# Side-chain swaps in an antibody Fv against a DUF1858 protein

Our target was a DUF1858 domain-containing protein from Fervidobacteriaceae, or possibly one domain of it. The site combined a helical surface with neighbouring loops.

Here is the target: MSGNVYINENTSFEKIAEYFPYLIQPLLEKGIKVIVCGDVKWGTIGEEIEKMGLKKEDILKELNEIAQKNGGPVRSLKLDL

And here is the starting Fv: VH: QVQLQESGPGLVKPSETLSLTCTVSGFSVGDDDWHWVRQAPGKGLEWLGVIFDDGPTSYNTPFTSRLTISVDTSKNQFSLKLSSVTAADTAVYYCARSRIGNLDHWGQGTLVTVSS VL: EIVLTQSPDFQSVTPKEKVTITCRASQSVQIMVHWYQQKPDQSPKLLIKHVSTLESGIPSRFSGSGSGTDFTLTINSLEAEDAATYYCQQGIRYPWTFGQGTKLEIK

The predicted pose of the binder on its target:
């Protein structure tokens, strides 16, 4: 199993845009737009993967490999308070 | 409508602390990310740092030891303190709001001169 | 740190002509490039976000293109009011950085 799990099916597009913006282009290459008309798409990555008929496990694994290579989130994570 | 207004002393002596406040109106300071950017006379824009809506900060590398950005939600303000200033810190200072990687609202700027 | 290099530093332009300003990043910034206009004695104003999306209220003579490391701002028919300094900015990684600026003047 690769390192940390940064992205799961419940990860919102807002979180991707704020914490993992380097995923925006890879997602676009898969046909998944994070930014639409200058704004962040509503919903979660898992919902979109499922709507497109793609394999959730495969896509999430690839996204997490990219995130690991990029050093994880680009900003400090919010503590669960 | 979001409006930002910088305020603070226009003249600061070398080695002292530059202190500025940005007053936000038309929006809650706790809902967005807030930046400071400066521009030395006749020069380009220099990003100083950000405070995120959930409290963490990120500062540009040369300023990590001298810069503090903080929020006062009761006054709907955020502020900048830059310690140990020199003449090189003379600039127009702007506060700004970010949205998805860009700065979409800016204050009008305030000139701070560092002079003995 | 991601360095953005603009070209040219300065350009004197005749009204109604097409103007092109380039921005090159030292490493990929994907689509997180934005353009600002700054007129004398004014604060910067966001023109274009995410490479090519015009900010509300910006005239359609402005356009942007590019991806990865090479980006272009185009003014298709220059108006006198477009005399200003233009900056690109990347927002993919902290610290955020600006290009050094391109000053446009009217001949």
């Amino acid at each position: 199993m690769s390192g940390n799990v940064y992205i799961n099916e419940n990860t919102s597009f807002e979180k991707i845009a704020e914490y993992f913006p380097y995923l925006i282009q890879p997602l676009l290459e898969k046909g998944i737009k994070v930014i639409v008309c200058g704004d962040v798409k509503w919903g979660t990555i898992g919902e979109e993967i499922e709507k497109m008929g793609l394999k959730k496990e495969d896509i999430l694994k690839e996204l997490n490999e990219i995130a690991q290579k990029n050093g994880g989130p680009v900003r400090s994570l919010k503590l669960d308070l | 409508q979001v409006q930002l207004q910088e305020s603070g002393p226009g003249l600061v002596k070398p080695s002292e602390t530059l202190s500025l406040t940005c007053t936000v109106s038309g929006f809650s300071v706790g809902d967005d990310d807030w930046h400071w950017v400066r521009q030395a006379p006749g020069k380009g824009l220099e990003w100083l740092g950000v405070i995120f809506d959930d409290g963490p900060t990120s500062y540009n590398t040369p300023f990590t030891s001298r810069l503090t950005i903080s929020v006062d939600t009761s006054k709907n303000q955020f502020s900048l303190k830059l310690s140990s200033v020199t003449a090189a810190d003379t600039a127009v200072y702007y506060c700004a709001r970010s949205r998805i990687g860009n700065l979409d609202h800016w204050g009008q700027g305030t000139l701070v001169t560092v002079s003995s | 740190e991601i360095v953005l290099t603009q070209s040219p530093d300065f350009q004197s332009v005749t009204p109604k002509e097409k103007v092109t300003i380039t921005c090159r990043a030292s490493q990929s910034v994907q689509i997180m490039v934005h353009w600002y206009q700054q007129k004398p004695d004014q604060s910067p104003k966001l023109l274009i976000k995410h490479v090519s999306t015009l900010e509300s209220g910006i005239p359609s003579r402005f356009s942007g293109s590019g991806s990865g490391t090479d980006f272009t701002l185009t003014i298709n028919s220059l108006e006198a009011e477009d005399a200003a300094t233009y900056y690109c900015q990347q927002g993919i990684r902290y610290p955020w950085t600006f290009g050094q600026g391109t000053k446009l003047e009217i001949k």

Numbering runs sequentially along each chain and follows no antibody scheme. The target's helices contributed residues such as E18, P21 and Y22, while its loops supplied I35, D39, V40 and the stretch from V74 to K78. Every structure and outcome here was predicted by a model, and none was measured in an experiment.

Each mutant was compared with the parent sequence, meaning the best design up to that point.

## Heavy-chain I100V/light-chain Y94M

Heavy-chain I100V/light-chain Y94M was worth a look, because it severely impaired predicted binding. Heavy-chain I100 had rested against the target's I35, D39 and V40, and light-chain Y94 against its V74 and R75. The mutant could not be placed reliably. Valine shortened one side chain and methionine removed the other's ring, so either swap may have loosened the fit.

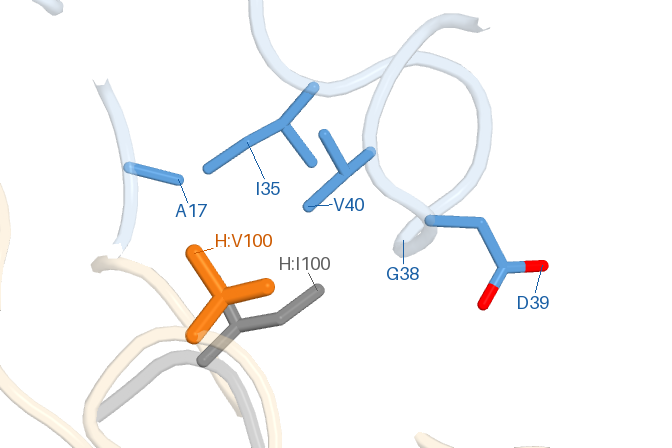
Heavy-chain I100V near target I35, D39 and V40, with the old side chain gray, the new one orange and target residues blue. These views use one predicted model apiece and draw its polar contacts as dashes; the text follows the consensus of the predictions, so the two can differ.

## Heavy-chain F52D

The binder with heavy-chain F52D was predicted to underperform the parent sequence badly. In CDR-H2, F52 had lain against the target's R75. You might expect aspartate to suit an arginine, yet no convincing complex emerged. The ring's broad face probably offered something a small charged group could not.

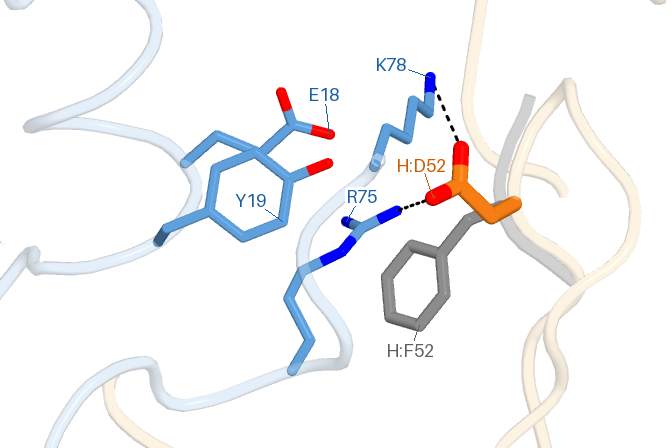
Heavy-chain F52D with target E18, Y19, R75 and K78.

## Heavy-chain F52N

In the heavy-chain F52N mutant, the modelled hold on the target was weaker. Asparagine still touched target R75, heavy-chain D33 and D53 gained salt bridges to that arginine, and heavy-chain D54 gained a hydrogen bond to target Y19. However, light-chain Y94 lost target V74. The extra polar contacts apparently could not make up for poorer packing.

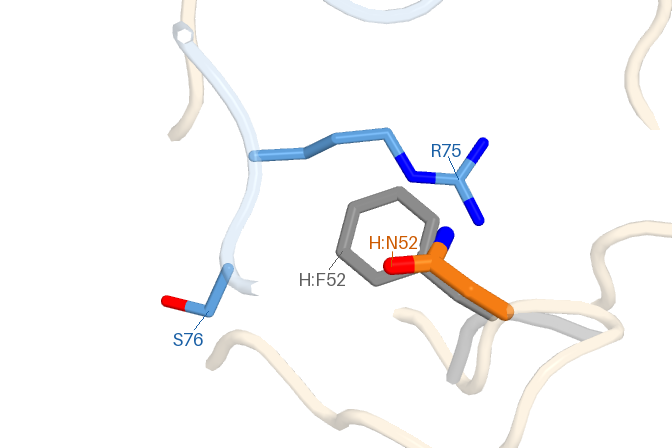
Heavy-chain F52N with target R75 and S76.

## Heavy-chain S58D/light-chain M32I

The heavy-chain S58D/light-chain M32I mutant, set against the parent sequence, was a stronger predicted binder. Heavy-chain S58 had made no lasting contact, whereas D58 hydrogen-bonded to both the backbone and side chain of target S76. The backbone of heavy-chain T57 bonded to S76 too.

Light-chain M32 had grazed target P21, I24 and I35. Its replacement grazed only I24, from which light-chain I31 eased away. The new hydrogen bonds offered a plausible explanation, although neither swap was tried alone. Both were carried forward.

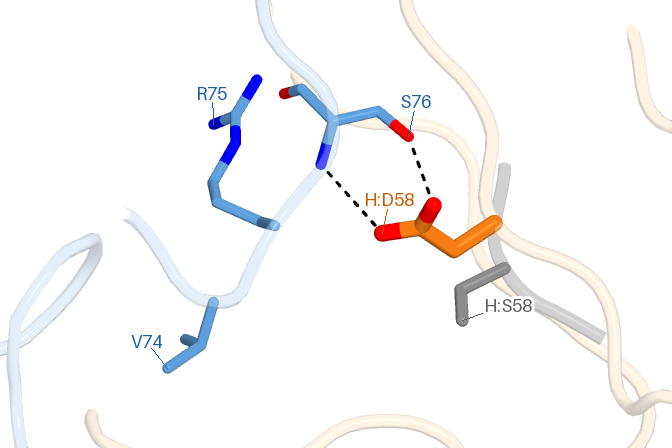
Heavy-chain S58D with target V74, R75 and S76.

## Heavy-chain D54S

Heavy-chain D54S deserved a look, because it impaired computed binding. Serine kept this CDR-H2 position against target K78 but gave up the salt bridge to R75. Heavy-chain D33 and D53 bridged to R75 instead, while T57 and D58 on that chain lost their hydrogen bonds to target S76. This suggested that D54 helped align the wider loop.

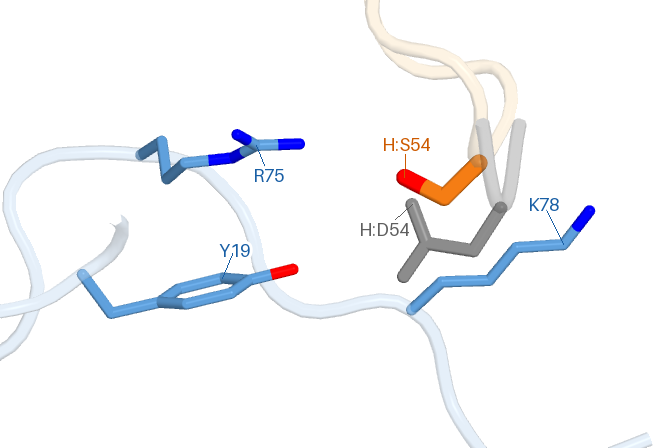
Heavy-chain D54S with target Y19, R75 and K78.

## Heavy-chain D58P

The binder with heavy-chain D58P fell far short of the parent sequence in predicted binding. No dependable bound arrangement was found. Proline could not reproduce the aspartate's hydrogen bonds to target S76, and its ring may also have strained the CDR-H2 backbone.

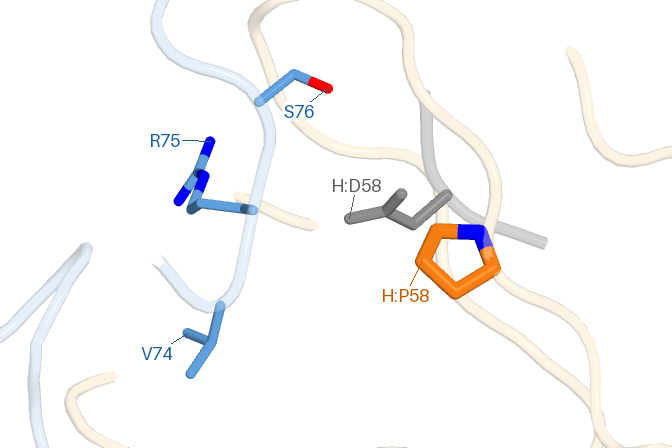
Heavy-chain D58P with target V74, R75 and S76.

## Heavy-chain D58S/light-chain I92P

In the heavy-chain D58S/light-chain I92P mutant, the expected hold was much weaker. The swaps removed both the carboxylate that had bonded to target S76 and the CDR-L3 isoleucine that had leaned on target P21 and Y22. With the mutant's placement uncertain, we could not divide the blame.

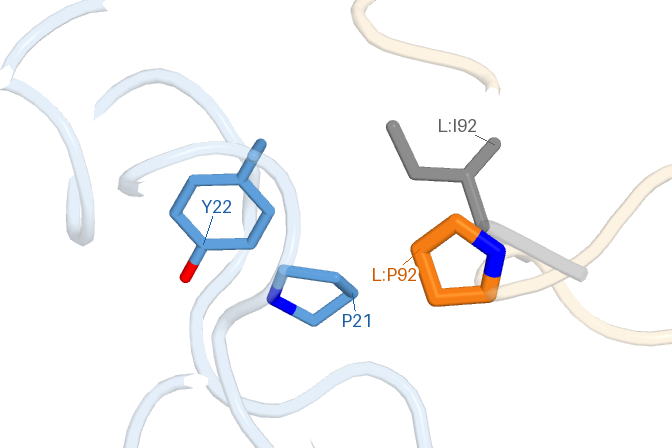
Light-chain I92P, laid onto the earlier design's pose, with target P21 and Y22.

## Heavy-chain D54P/light-chain K49R

Set against the parent sequence, heavy-chain D54P/light-chain K49R was a far weaker predicted binder. Heavy-chain D54 had engaged target R75 and K78, while K49 in the light-chain framework had only brushed target G38. The mutant gave no trustworthy complex. Trading a salt bridge for a rigid proline seemed the likelier cause, but the swaps were not separated.

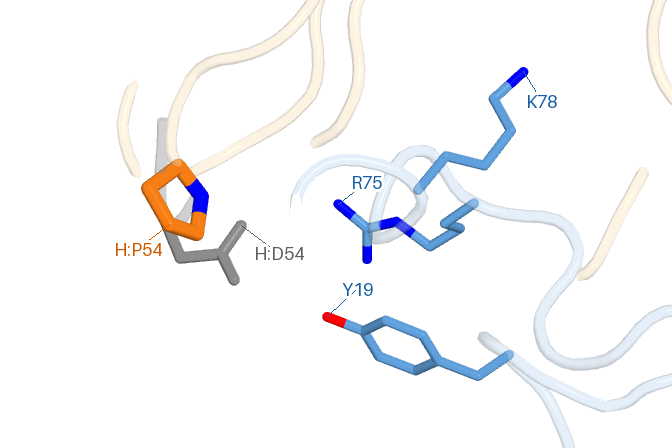
Heavy-chain D54P with target Y19, R75 and K78.

## Heavy-chain D54Q/D58N

Heavy-chain D54Q/D58N merited attention, because it sharply reduced predicted binding. The aspartates had held target R75 and S76, and without them the Fv had no reliable position. Amides can still hydrogen-bond, so polarity alone was apparently insufficient at one or both sites.

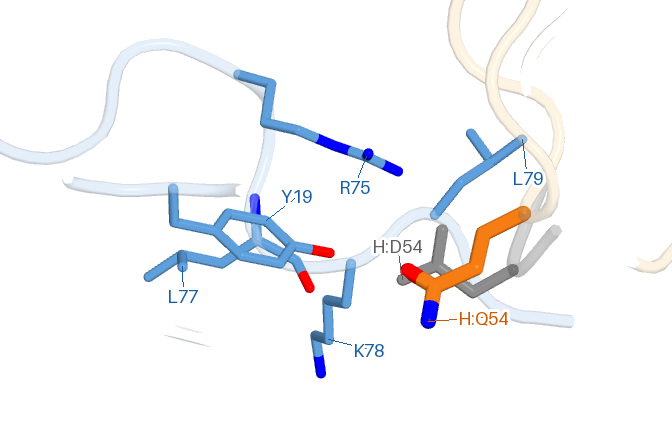
Heavy-chain D54Q with target Y19, R75, L77, K78 and L79.

## Light-chain I92A

The binder with light-chain I92A was computed to underperform the parent sequence by a wide margin. Isoleucine had covered target P21 and Y22, and the alanine mutant yielded no credible complex. A lone methyl group was probably too short to reach those two rings.

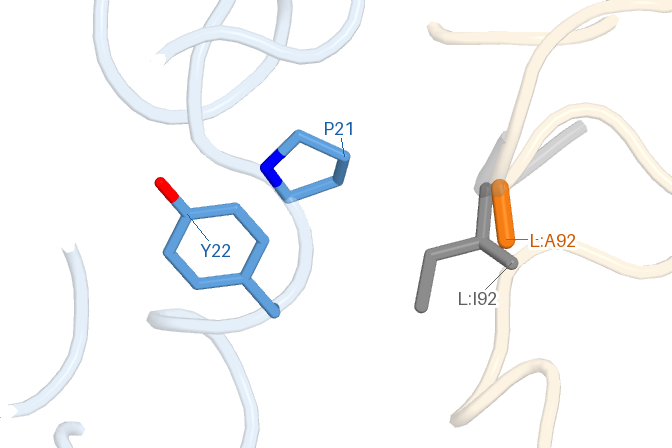
Light-chain I92A with target P21 and Y22.

## Light-chain I92L

In the light-chain I92L mutant, the predicted hold was stronger. Leucine met the same target residues, P21 and Y22, and heavy-chain D58 now also nestled against target S76. Leucine has isoleucine's size but branches farther from the backbone, which may have suited this helical surface better. This mutant became the parent sequence.

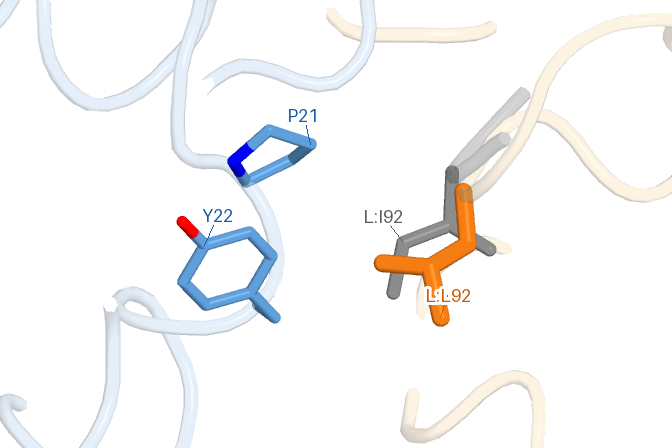
Light-chain I92L with target P21 and Y22.

## Heavy-chain D33N

Compared with the parent sequence, heavy-chain D33N was a stronger binder in the model. In CDR-H1, D33 had put a negative charge close to the target's E18. Asparagine kept roughly the same shape and hydrogen-bonded to that glutamate, presumably turning repulsion into attraction. The swap was kept.

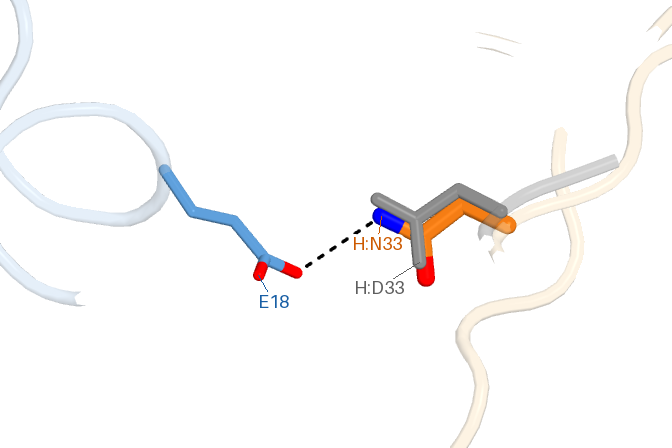
Heavy-chain D33N with target E18.

## Light-chain L92A

Light-chain L92A was worth examining, because it greatly impaired predicted binding. Where leucine had pressed against target P21 and Y22, alanine only skimmed P21 and V74. Light-chain Q30 also lost its hydrogen bond to the target's Y22 backbone, so bulk at position 92 seemed to support a neighbouring contact too.

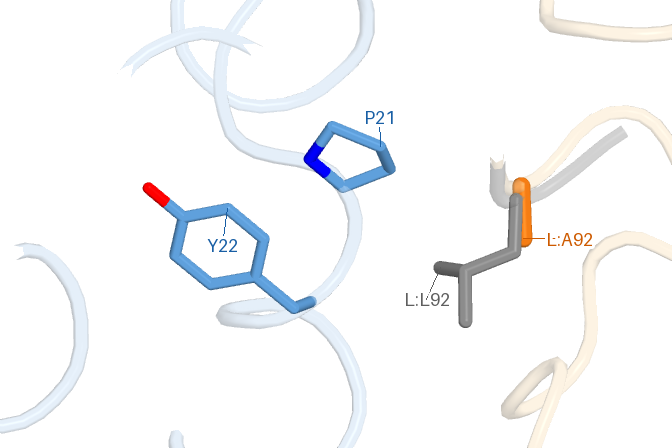
Light-chain L92A with target P21 and Y22.

## Heavy-chain F52A/light-chain I31V

The binder with heavy-chain F52A/light-chain I31V trailed far behind the parent sequence in computed binding, and its placement was unresolved. Heavy-chain F52 had supported target R75, whereas light-chain I31 had made only glancing contact with target I24 and Q25. The earlier swaps at position 52 pointed to the missing ring, though I31V could have contributed.

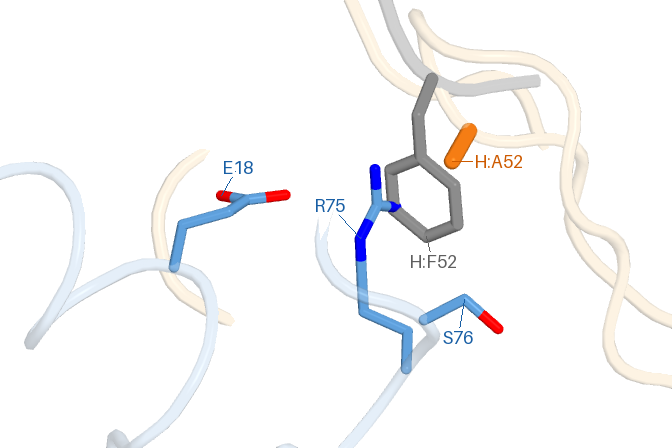
Heavy-chain F52A with target E18, R75 and S76.

## Heavy-chain D58N

In the heavy-chain D58N mutant, the modelled hold was far weaker. Asparagine sustained none of the aspartate's contacts with target S76, and heavy-chain P56 lost target L77 and K78. Heavy-chain D53 escaped the like charge of target E18, but that did not compensate. The S76 site probably needed both accepting oxygens of a carboxylate.

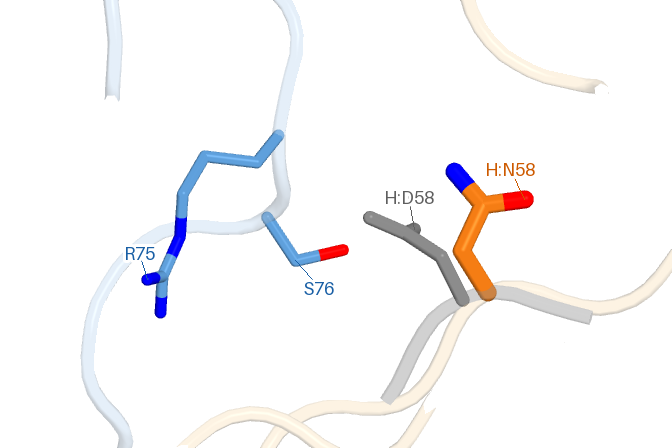
Heavy-chain D58N with target R75 and S76.

## Heavy-chain D32N

The heavy-chain D32N mutant, set against the parent sequence, was a roughly equivalent predicted binder. Neither side chain at this CDR-H1 position touched the target consistently. Elsewhere, heavy-chain D53 left target E18 for a salt bridge with R75, heavy-chain R99 bridged to target E14, and light-chain K49 bonded to the target's G38 backbone. The contacts did not explain why these gains brought no benefit, and the swap was not kept.

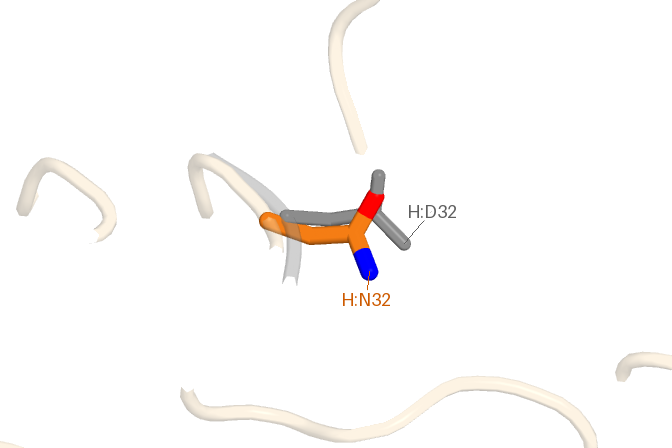
Heavy-chain D32N, with no target residue close enough to be drawn.

## Heavy-chain D33N/S58D with light-chain M32I/I92L

The best design overall combined these four swaps, and its predicted binding was far better than that of the starting Fv. Its interface was modelled with confidence.

Here is its sequence: VH: QVQLQESGPGLVKPSETLSLTCTVSGFSVGDDNWHWVRQAPGKGLEWLGVIFDDGPTDYNTPFTSRLTISVDTSKNQFSLKLSSVTAADTAVYYCARSRIGNLDHWGQGTLVTVSS VL: EIVLTQSPDFQSVTPKEKVTITCRASQSVQIIVHWYQQKPDQSPKLLIKHVSTLESGIPSRFSGSGSGTDFTLTINSLEAEDAATYYCQQGLRYPWTFGQGTKLEIK

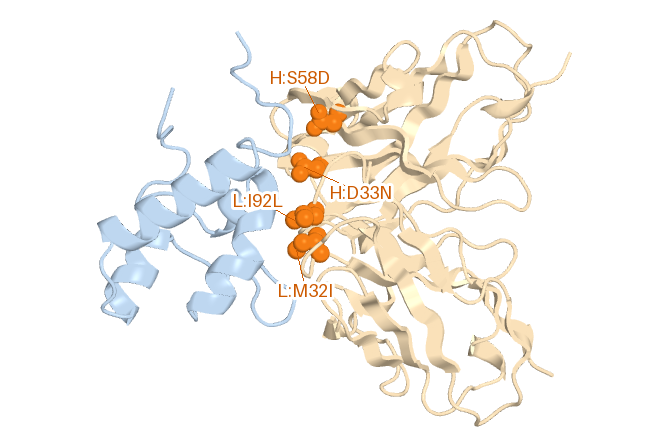
The whole final complex, with the target pale blue, the binder pale orange and side chains that differ from the start as orange spheres.

So what did this target want? Along its R75 to K78 stretch, the predictions favored an aromatic ring at heavy-chain 52 and aspartates at heavy-chain 54 and 58, facing R75 and S76 respectively. Beside target E18, they favored a neutral hydrogen-bonding amide at heavy-chain 33. Notice that the same aspartate-to-asparagine swap helped at heavy-chain 33, hurt greatly at 58 and made little difference at 32, so each charge had to be judged by its partner.

Against target P21 and Y22, the predictions favored a bulky aliphatic side chain at light-chain 92, with leucine ahead of isoleucine. They also supported keeping heavy-chain I100 and light-chain Y94 against the target's loops, though those were changed only together. The choices to avoid, by these predictions, were alanine at light-chain 92, loss of the heavy-chain 52 ring, removal of either anchoring carboxylate, and proline at the contact positions where it was tried.